# A minibinder against the strand edge of a Planococcaceae phosphoesterase

A lone phenylalanine sits among the leucines, isoleucines and aspartates on the strands of this binding site, with several tyrosines in the surrounding loops. The target is a phosphoesterase from Planococcaceae, possibly a single domain of it, and the binder is a 65-residue miniprotein. Every structure and binding effect described here is a computational prediction rather than a measurement.

Target sequence: MKIVVLSDTHGDANLIEQVYEQEQDADAFFHCGDSELAYDDAHFHNMYRVKGNCDFDRNFVDDLLIPIGERSIFMTHGHLYNIKMTLTPLDYKAQETGADIVLFGHSHLLGAEQIGDTLFLNPGSLLLPRGGNPKSYATIEWQANTDEIKVSFLSPTKEKISEHYFSILKK

Starting binder: MKIKVAPLFKKFWERIKKSMPEETLRKLEEAIKKGESPVKLKDKDGQEYLFEIKNGEIYPQMIIR

The two are predicted to dock like this:
């Protein structure tokens, strides 16, 4: 299983298309919000997508749970959960929904963190990274019937920035 | 005809379709036929789902907020 995660593209639809075209072996694509595009923009290629604080199309929903294969993914932008201060509200939501993986954005800061049996991932921003981070997106990979998850952060041109391994129990 | 679901969502769909009223399933079938995407539908317990439709297959998502 391979999923691709991007966020905070702030009107640059071509960056979305570029990641989509270079990651064609992925099983699913996730956009964590602040695309500033219409919900039905063709550059999404029907990837999973949520409403960020800069999105105004009412067809975007705020929060989704996507059970895929043997894992469950909770996706939000993060602006409703105080993620710049603490992950505690998101961790509570993950426990409430039974999610193994929580995807978010908003801060434009790439990072991956395990809290208990839950992986929290921010892919950063492809356009406007903060905190000295490079422009980035992420991939998450796992094998069926295993607990190991591999997270990779990548540049817009698919150059590896970093790679991380977690042990996340299925819920 | 049966509703066709994307392979990665087969187990999820098999679980949630049991809670879908016949009228909801009929609305989903009509949306597939008309090419209407996305479509929001509720199960019998009031849980909302977002269905994307791609190449005649549904991609169900659970709306939390």
């Amino acid at each position: 299983m391979k999923i691709v995660v991007l966020s905070d593209t702030h009107g640059d639809a071509n960056l979305i298309e570029q990641v989509y075209e270079q990651e064609q072996d992925a099983d699913a694509f996730f956009h964590c919000g602040d695309s500033e595009l219409a919900y039905d923009d063709a550059h999404f290629h029907n990837m999973y997508r949520v409403k960020g604080n800069c999105d105004f199309d009412r067809n975007f929903v705020d929060d989704l749970l996507i059970p895929i294969g043997e894992r469950s993914i909770f996706m939000t932008h993060g602006h409703l959960y105080n993620i710049k201060m603490t992950l505690t509200p998101l961790d509570y939501k993950a426990q409430e929904t039974g999610a193994d993986i929580v995807l978010f954005g908003h801060s434009h800061l790439l990072g991956a963190e395990q809290i208990g049996d839950t992986l929290f991932l921010n892919p950063g921003s492809l356009l406007l990274p903060r905190g000295g981070n490079p422009k980035s997106y992420a991939t998450i990979e796992w094998q069926a019937n295993t607990d190991e998850i591999k997270v990779s952060f990548l540049s817009p041109t698919k150059e590896k920035i970093s790679e991380h391994y977690f042990s996340i129990l299925k819920k | 005809m049966k509703i066709k679901v994307a392979p990665l969502f087969k187990k999820f769909w098999e679980r949630i379709k049991k809670s879908m009223p016949e009228e909801t399933l009929r609305k989903l079938e009509e949306a597939i036929k008309k090419g209407e995407s996305p479509v929001k539908l509720k199960d019998k317990d009031g849980q909302e789902y977002l269905f994307e439709i791609k190449n005649g297959e549904i991609y169900p998502q659970m709306i939390i907020r």

In the starting model, the binder's third strand pairs with the target through backbone hydrogen bonds, from binder Met62, Ile64 and Arg65 to the target segment spanning Asp62 to Leu65. The side chain of binder Ile64 reaches the target's phenylalanine, Phe74. Binder Leu8, Phe9 and Phe12 cover the area around target Pro67 and Ile68, and binder Glu52 forms a salt bridge with target Arg49. Each round is compared with the reference, meaning the best design up to that point.

## The binder's second strand

Round 1 combines Leu50Ile and Lys54Arg, and predicted engagement of the target intensifies. Binder Leu50 only grazes target Tyr39, whereas Ile50 rests against target Val61. Binder Lys54 scarcely reaches target Asn46, while the longer Arg54 lies against it and hydrogen bonds to its backbone. Binder Glu52 loses its hydrogen bond to target Tyr39. Either new side chain could account for the gain, and both are carried forward.

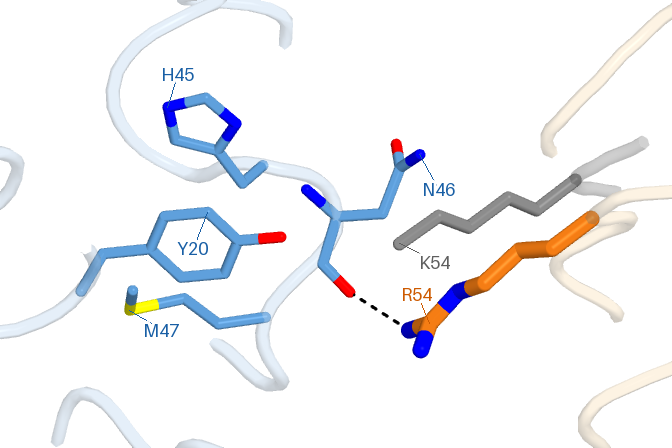
Lys54Arg near target His45, Asn46 and Met47, with the old side chain in gray, the new one in orange and target residues in blue. In every panel, a dashed line is a polar contact in that particular model; a bond that most other predictions lack is treated as absent in the text.

## The paired third strand

Round 2 evaluates Phe9Thr with Gln61Leu, and the computed call is strongly unfavorable. In the reference, binder Phe9 covers target Ile66, Pro67 and Ile68, and binder Gln61 lies against target Tyr48, Leu64 and Ile66. The variant cannot be placed reliably, so its contacts are unknown, and the loss cannot be assigned to either replacement.

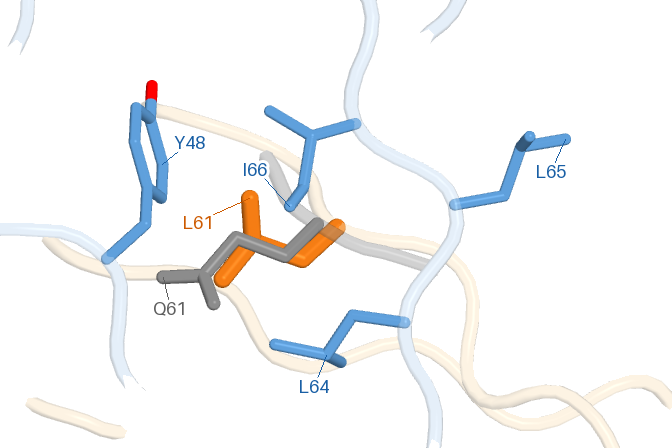
Gln61Leu with target Tyr48, Leu64, Leu65 and Ile66.

Following Gln61Ile alone in round 3, the complex is predicted to be far less stable. The target residues around binder Gln61 are largely nonpolar, so isoleucine might seem a natural match, yet no dependable binding geometry emerges. One inference is that this space suits a slender, flexible side chain with a polar tip more than one that branches near the backbone.

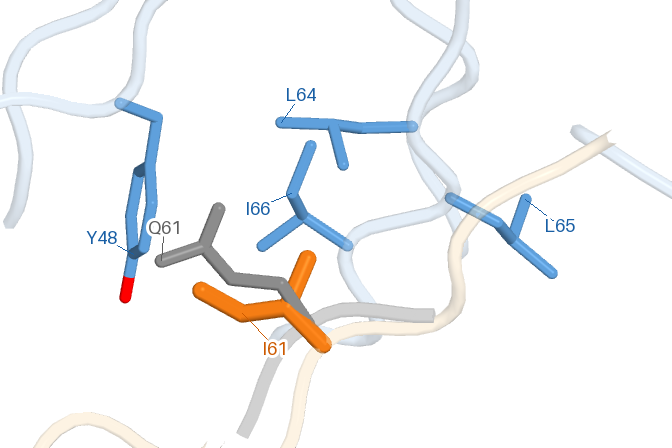
Gln61Ile beside target Tyr48, Leu64, Leu65 and Ile66.

With Ile63Ser installed in round 4, the design is expected to be a much inferior binder. Binder Ile63 sits against target Val61, while Ser63 only brushes target Val61, Asp63 and Leu64. Binder Arg65 gains contact with target Asp62, Asp63 and Leu80, which does not make up the difference. Serine offers little nonpolar surface and favors strands less than isoleucine does, and both properties probably matter here.

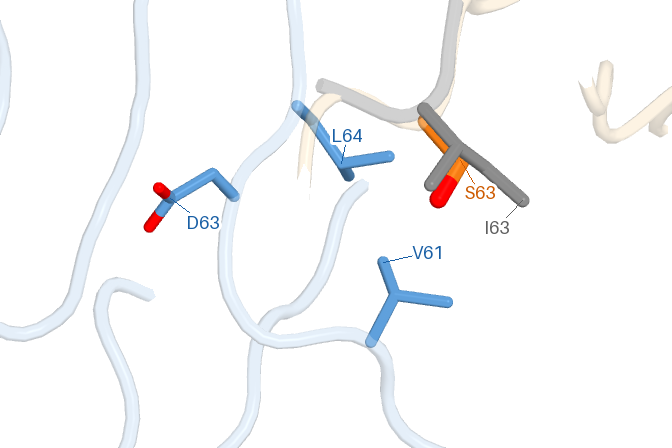
Ile63Ser with target Val61, Asp63 and Leu64.

Round 5 introduces Ile64Tyr, and modelled engagement wanes sharply. Binder Ile64 fits against target Asp63, Leu65, Phe74 and Thr97. Tyrosine keeps the backbone pairing, reaches target Lys93 and hydrogen bonds to target Glu96, but gives up target Leu65. The long ring appears to trade a close nonpolar fit for a polar contact of less value.

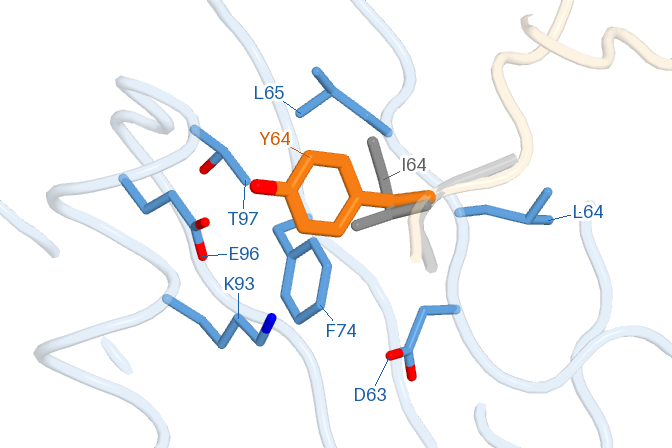
Ile64Tyr among target Leu65, Phe74, Lys93, Glu96 and Thr97.

Round 6 assesses Arg65His, and the predicted effect on binding is neutral. In this comparison, both versions of the binder's terminal residue hydrogen bond to target Lys93 through their backbone. Such a contact needs no particular side chain, which plausibly explains the tolerance. The reference keeps arginine.

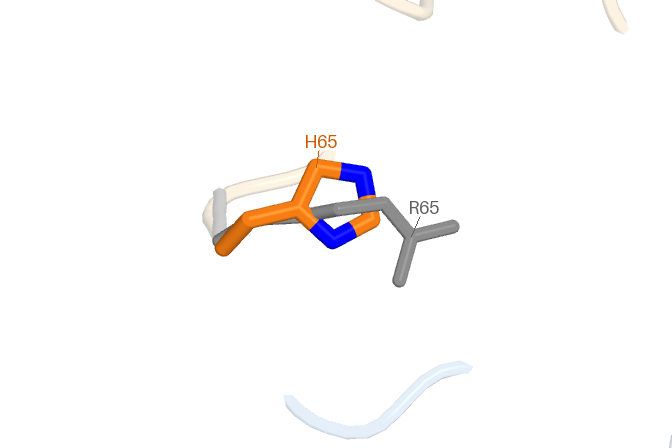
Arg65His, with no target residue near enough to be drawn.

After Ile64Asn in round 7, the computed complex is much less stable. No trustworthy pose is available to set against the contacts of binder Ile64 with target Leu65, Phe74 and Thr97. Asparagine is close to isoleucine in size, so the likely difficulty is its polar amide, which would have to shed water to face a mostly nonpolar surface.

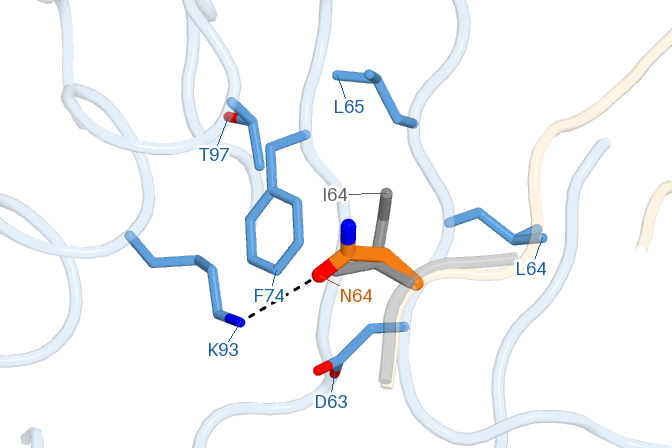
Ile64Asn with target Asp63, Leu65, Phe74 and Thr97.

With Met62Val in round 8, the design is predicted to be a superior binder. Both residues pair with the backbone of target Leu65 and lie against that residue, but valine also meets target Pro67. Its branching at the beta carbon suits a strand as well, and may help hold the pairing in shape. Binder Val62 joins Ile50 and Arg54 in the reference.

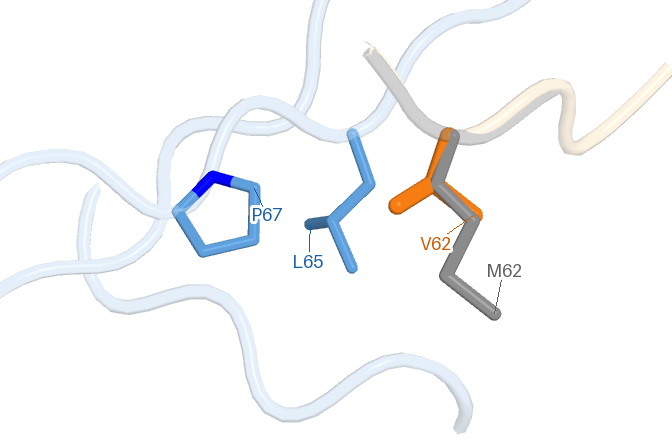
Met62Val beside target Leu65 and Pro67.

In round 9, predicted engagement by the Ile64Trp variant wanes. Tryptophan retains the backbone bond and the contacts that isoleucine makes with target Asp63, Leu65, Phe74 and Thr97, and extends to target Glu96. The contacts alone do not explain the decline, though the bulky ring may fit less comfortably. Keeping target Leu65 could be why the penalty is milder than that of tyrosine.

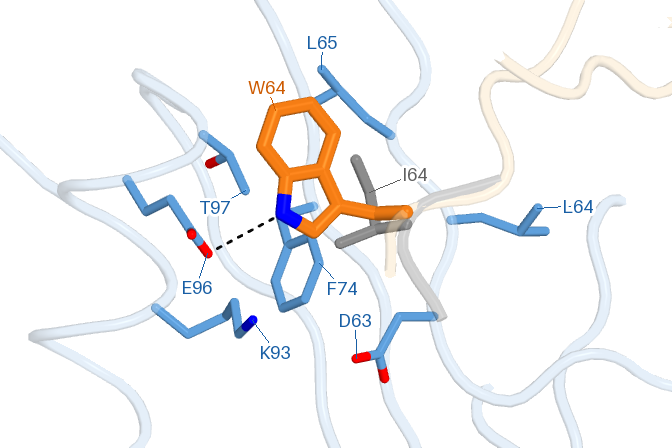
Ile64Trp among target Leu65, Phe74, Glu96 and Thr97.

## The N-terminal loop and the binder's sheet

Round 10 tests Phe9Asn together with Val62Met, and the computed verdict is unfavorable. Binder Asn9 stays against target Pro67 and hydrogen bonds to its backbone, but lacks phenylalanine's contacts with target Ile66 and Ile68. Binder Met62 loses valine's contact with target Pro67. Elsewhere, binder Leu8 parts from target Ile68, binder Glu52 regains its bond to target Tyr39, and binder Ile64 picks up target Leu64. Undoing round 8 probably contributes to the loss, and the separate effect of asparagine remains unknown.

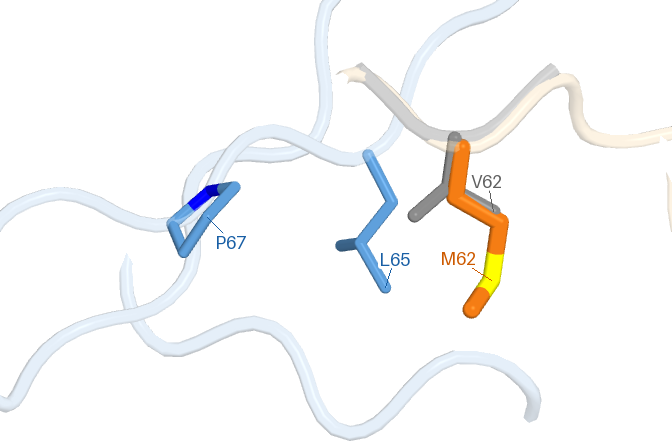
Val62Met beside target Leu65 and Pro67.

Following Ile64Arg in round 11, the modelled complex is far less stable. Arginine keeps the backbone bond to target Asp63 and touches the same target residues as isoleucine, so the contacts give no explanation. A reasonable inference is that placing a long, charged side chain against target Leu65 and Phe74 costs both hydration and flexibility, with no salt bridge in return.

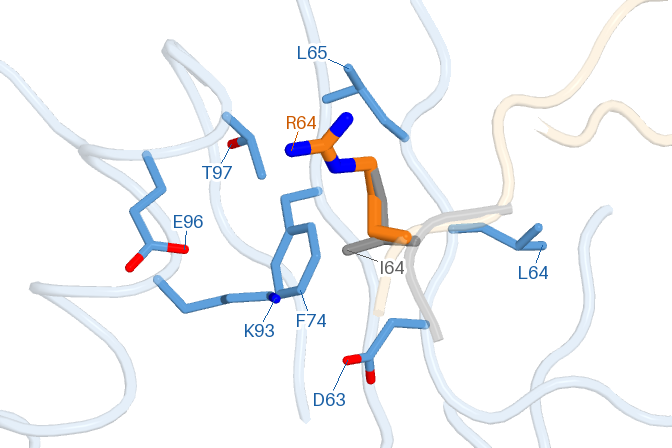
Ile64Arg with target Asp63, Leu65, Phe74, Glu96 and Thr97.

With Ile50Leu installed in round 12, the design is expected to be a roughly equivalent binder. Binder Ile50 contacts target Val61, whereas the restored leucine only skims target Tyr39 and Leu64. The hydrogen bond from binder Glu52 to target Tyr39 returns and may offset the looser packing. The reference retains Ile50.

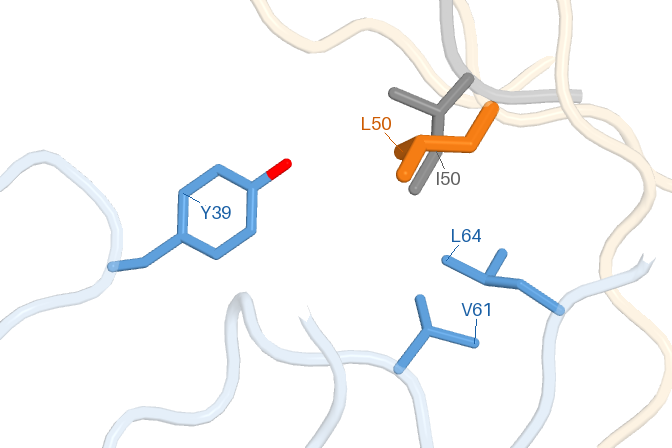
Ile50Leu with target Tyr39, Val61 and Leu64.

Round 13 pairs Leu8Arg with Ile50Trp, and predicted engagement falls steeply. In the reference, binder Leu8 nestles against target Met1, Asp27 and Ile68 and shares a backbone hydrogen bond with target Gly69, while binder Ile50 meets target Val61. The variant's position on the target is too uncertain to interpret. Charge in the loop, bulk on the strand or both could be responsible.

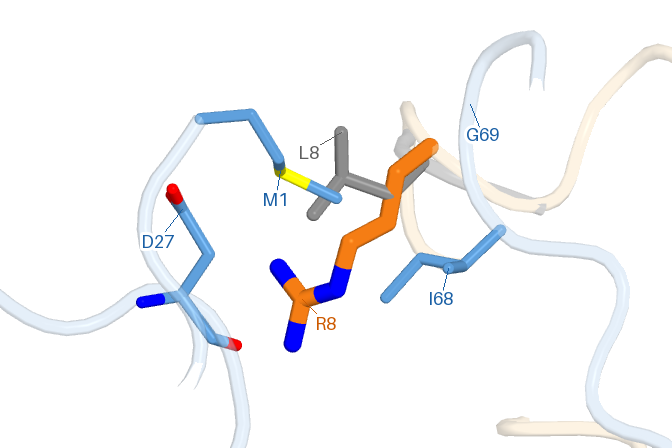
Leu8Arg, with the variant laid onto the earlier design's pose, near target Met1, Asp27, Ile68 and Gly69.

Round 14 evaluates Ile64Val, and the computed call is neutral. Although one carbon smaller, valine preserves the backbone pairing and the contacts with target Asp63, Leu65, Phe74 and Thr97. Set beside the aromatic, polar and charged replacements, this suggests that the site suits a compact, beta-branched, nonpolar residue. Isoleucine stays in the reference.

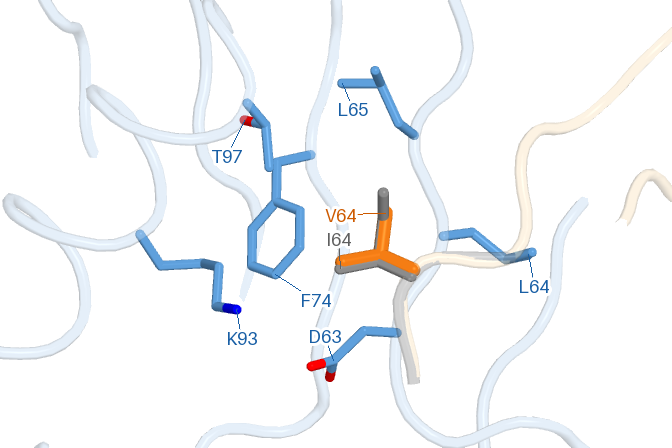
Ile64Val among target Asp63, Leu65, Phe74 and Thr97.

Following Phe9His in round 15, the complex is predicted to be more stable. Binder Phe9 makes nonpolar contact with target Ile66, Pro67 and Ile68, whereas His9 hydrogen bonds to target Tyr48 and to the backbone of target Pro67. Binder Glu52 also recovers its bond to target Tyr39. Histidine keeps a flat ring while adding nitrogens that can donate and accept hydrogen bonds, apparently satisfying polar groups that phenylalanine cannot. His9 is carried forward.

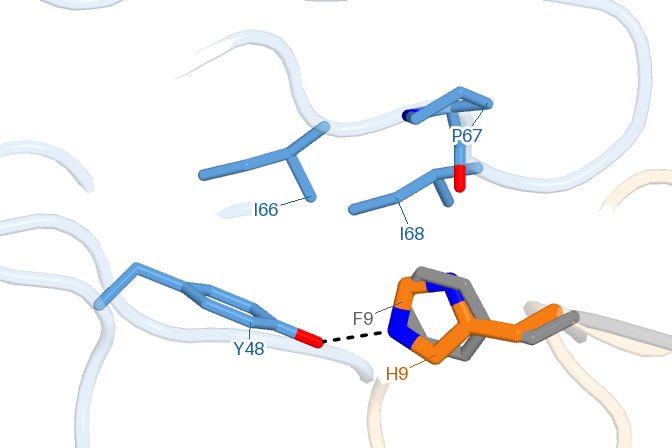
Phe9His with target Tyr48, Ile66, Pro67 and Ile68.

With Ile50Leu installed again in round 16, now alongside binder His9, the design is predicted to be a superior binder. This time leucine keeps isoleucine's contact with target Val61 and adds target Leu64. The same replacement is neutral in round 12, so its value seems to depend on context, perhaps through a small shift in how the binder sits. The reference takes back the starting Leu50.

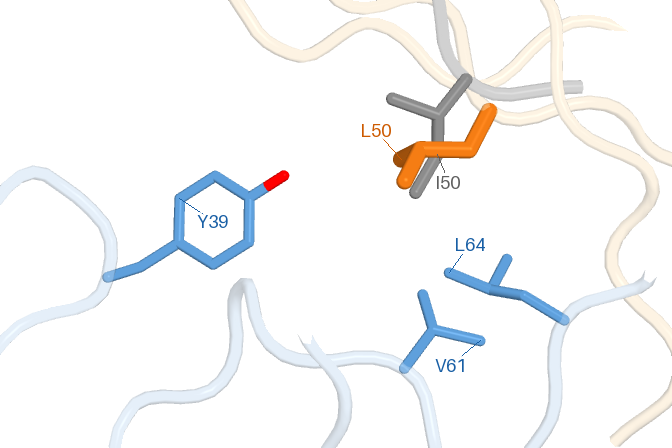
Ile50Leu beside target Tyr39, Val61 and Leu64.

## The third strand and the first helix

Round 17 examines Arg65Ala, and the predicted effect is neutral. In this reference, binder Arg65 pairs with the backbone of target Asp62 and Asp63 and lies against both and target Leu80. Alanine instead makes a backbone hydrogen bond to target Lys93, and binder Leu50 and Ile63 lose contact with target Val61. These losses would not suggest a neutral result, but arginine's contacts vary between models and may be loosely held. Arg65 remains in the reference.

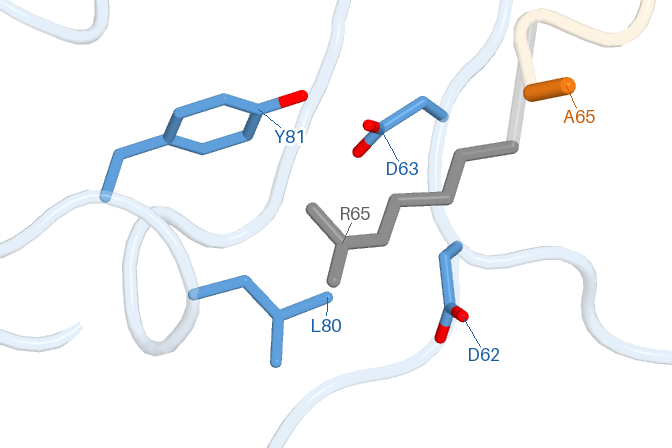
Arg65Ala with target Asp62, Asp63, Leu80 and Tyr81.

After Phe12Ile in round 18, the modelled complex is less stable. Both side chains reach target Pro67 from the binder's first helix, and the differences appear elsewhere. Binder Leu8 loses its contact with target Asp27 and its backbone bond to target Gly69, and binder Leu50 separates from target Leu64. The phenyl ring may therefore help brace the neighboring loop against the target.

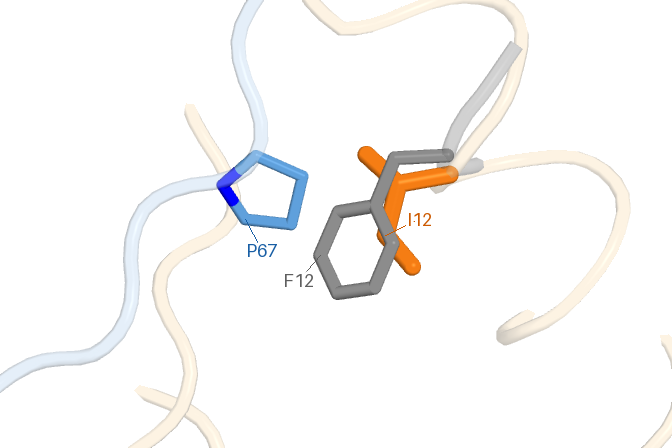
Phe12Ile beside target Pro67.

In round 19, computed engagement by the Gln61Trp variant drops greatly. Tryptophan still touches target Tyr48 and Leu64 but lacks glutamine's contact with target Ile66. Binder Leu8 again loses target Asp27 and Gly69, and binder Leu50 loses target Val61. The large ring probably wedges the surfaces apart, consistent with a position that accommodates a slim side chain. The reference keeps Gln61.

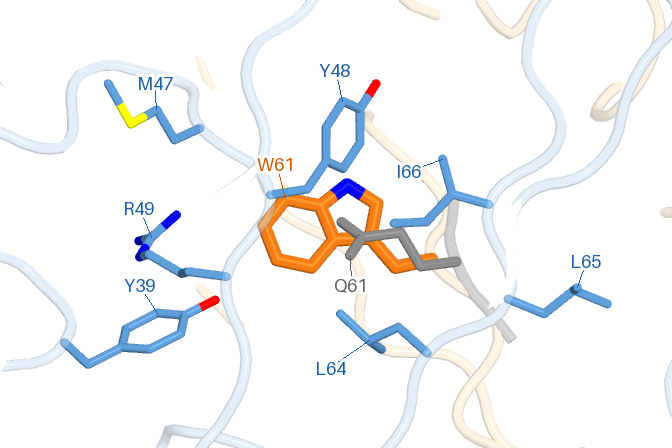
Gln61Trp among target Tyr39, Tyr48, Arg49, Leu64 and Ile66.

## The whole interface

The best design is the one from round 16. It differs from the start by Phe9His, Lys54Arg and Met62Val, is predicted to bind far better, and has a confidently modelled interface.

Final binder: MKIKVAPLHKKFWERIKKSMPEETLRKLEEAIKKGESPVKLKDKDGQEYLFEIRNGEIYPQVIIR

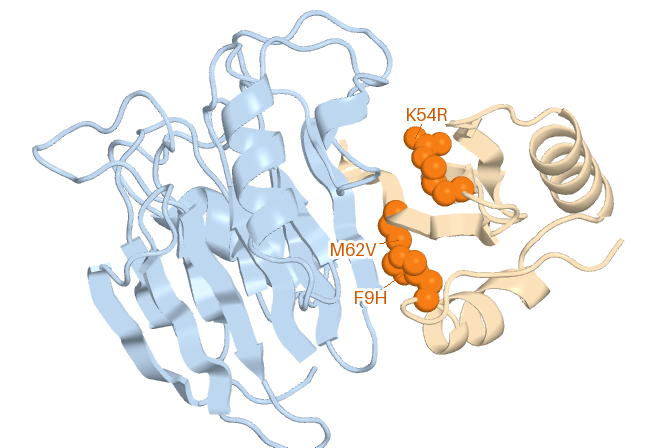
The whole final complex, with the target in pale blue, the binder in pale orange and the side chains from Phe9His, Lys54Arg and Met62Val as orange spheres.

The predictions favor a binder strand that pairs with the target backbone from Asp62 to Leu65 and carries compact, beta-branched, nonpolar side chains. That means valine at binder position 62 against target Leu65, isoleucine at 63 against target Val61, and isoleucine or valine at 64 against target Leu65, Phe74 and Thr97. Binder position 61 does best with glutamine among the residues tried, despite its nonpolar surroundings. The binder's terminal position 65 is permissive, accepting arginine, histidine or alanine.

Around that strand, the models prefer histidine at binder position 9 to bond with target Tyr48 and the Pro67 backbone, and phenylalanine over isoleucine at binder position 12. With His9 present, they favor leucine at binder position 50 against target Val61 and Leu64. Binder Leu8, Glu52 and Arg54 complete the interface at target Ile68, Arg49 and Asn46 respectively, although none is tested alone.

The predictions argue against serine at binder position 63, against aromatic rings, asparagine or arginine at 64, and against isoleucine or tryptophan at 61. Along the paired strand, they reward a close fit over a larger side chain that reaches additional target residues.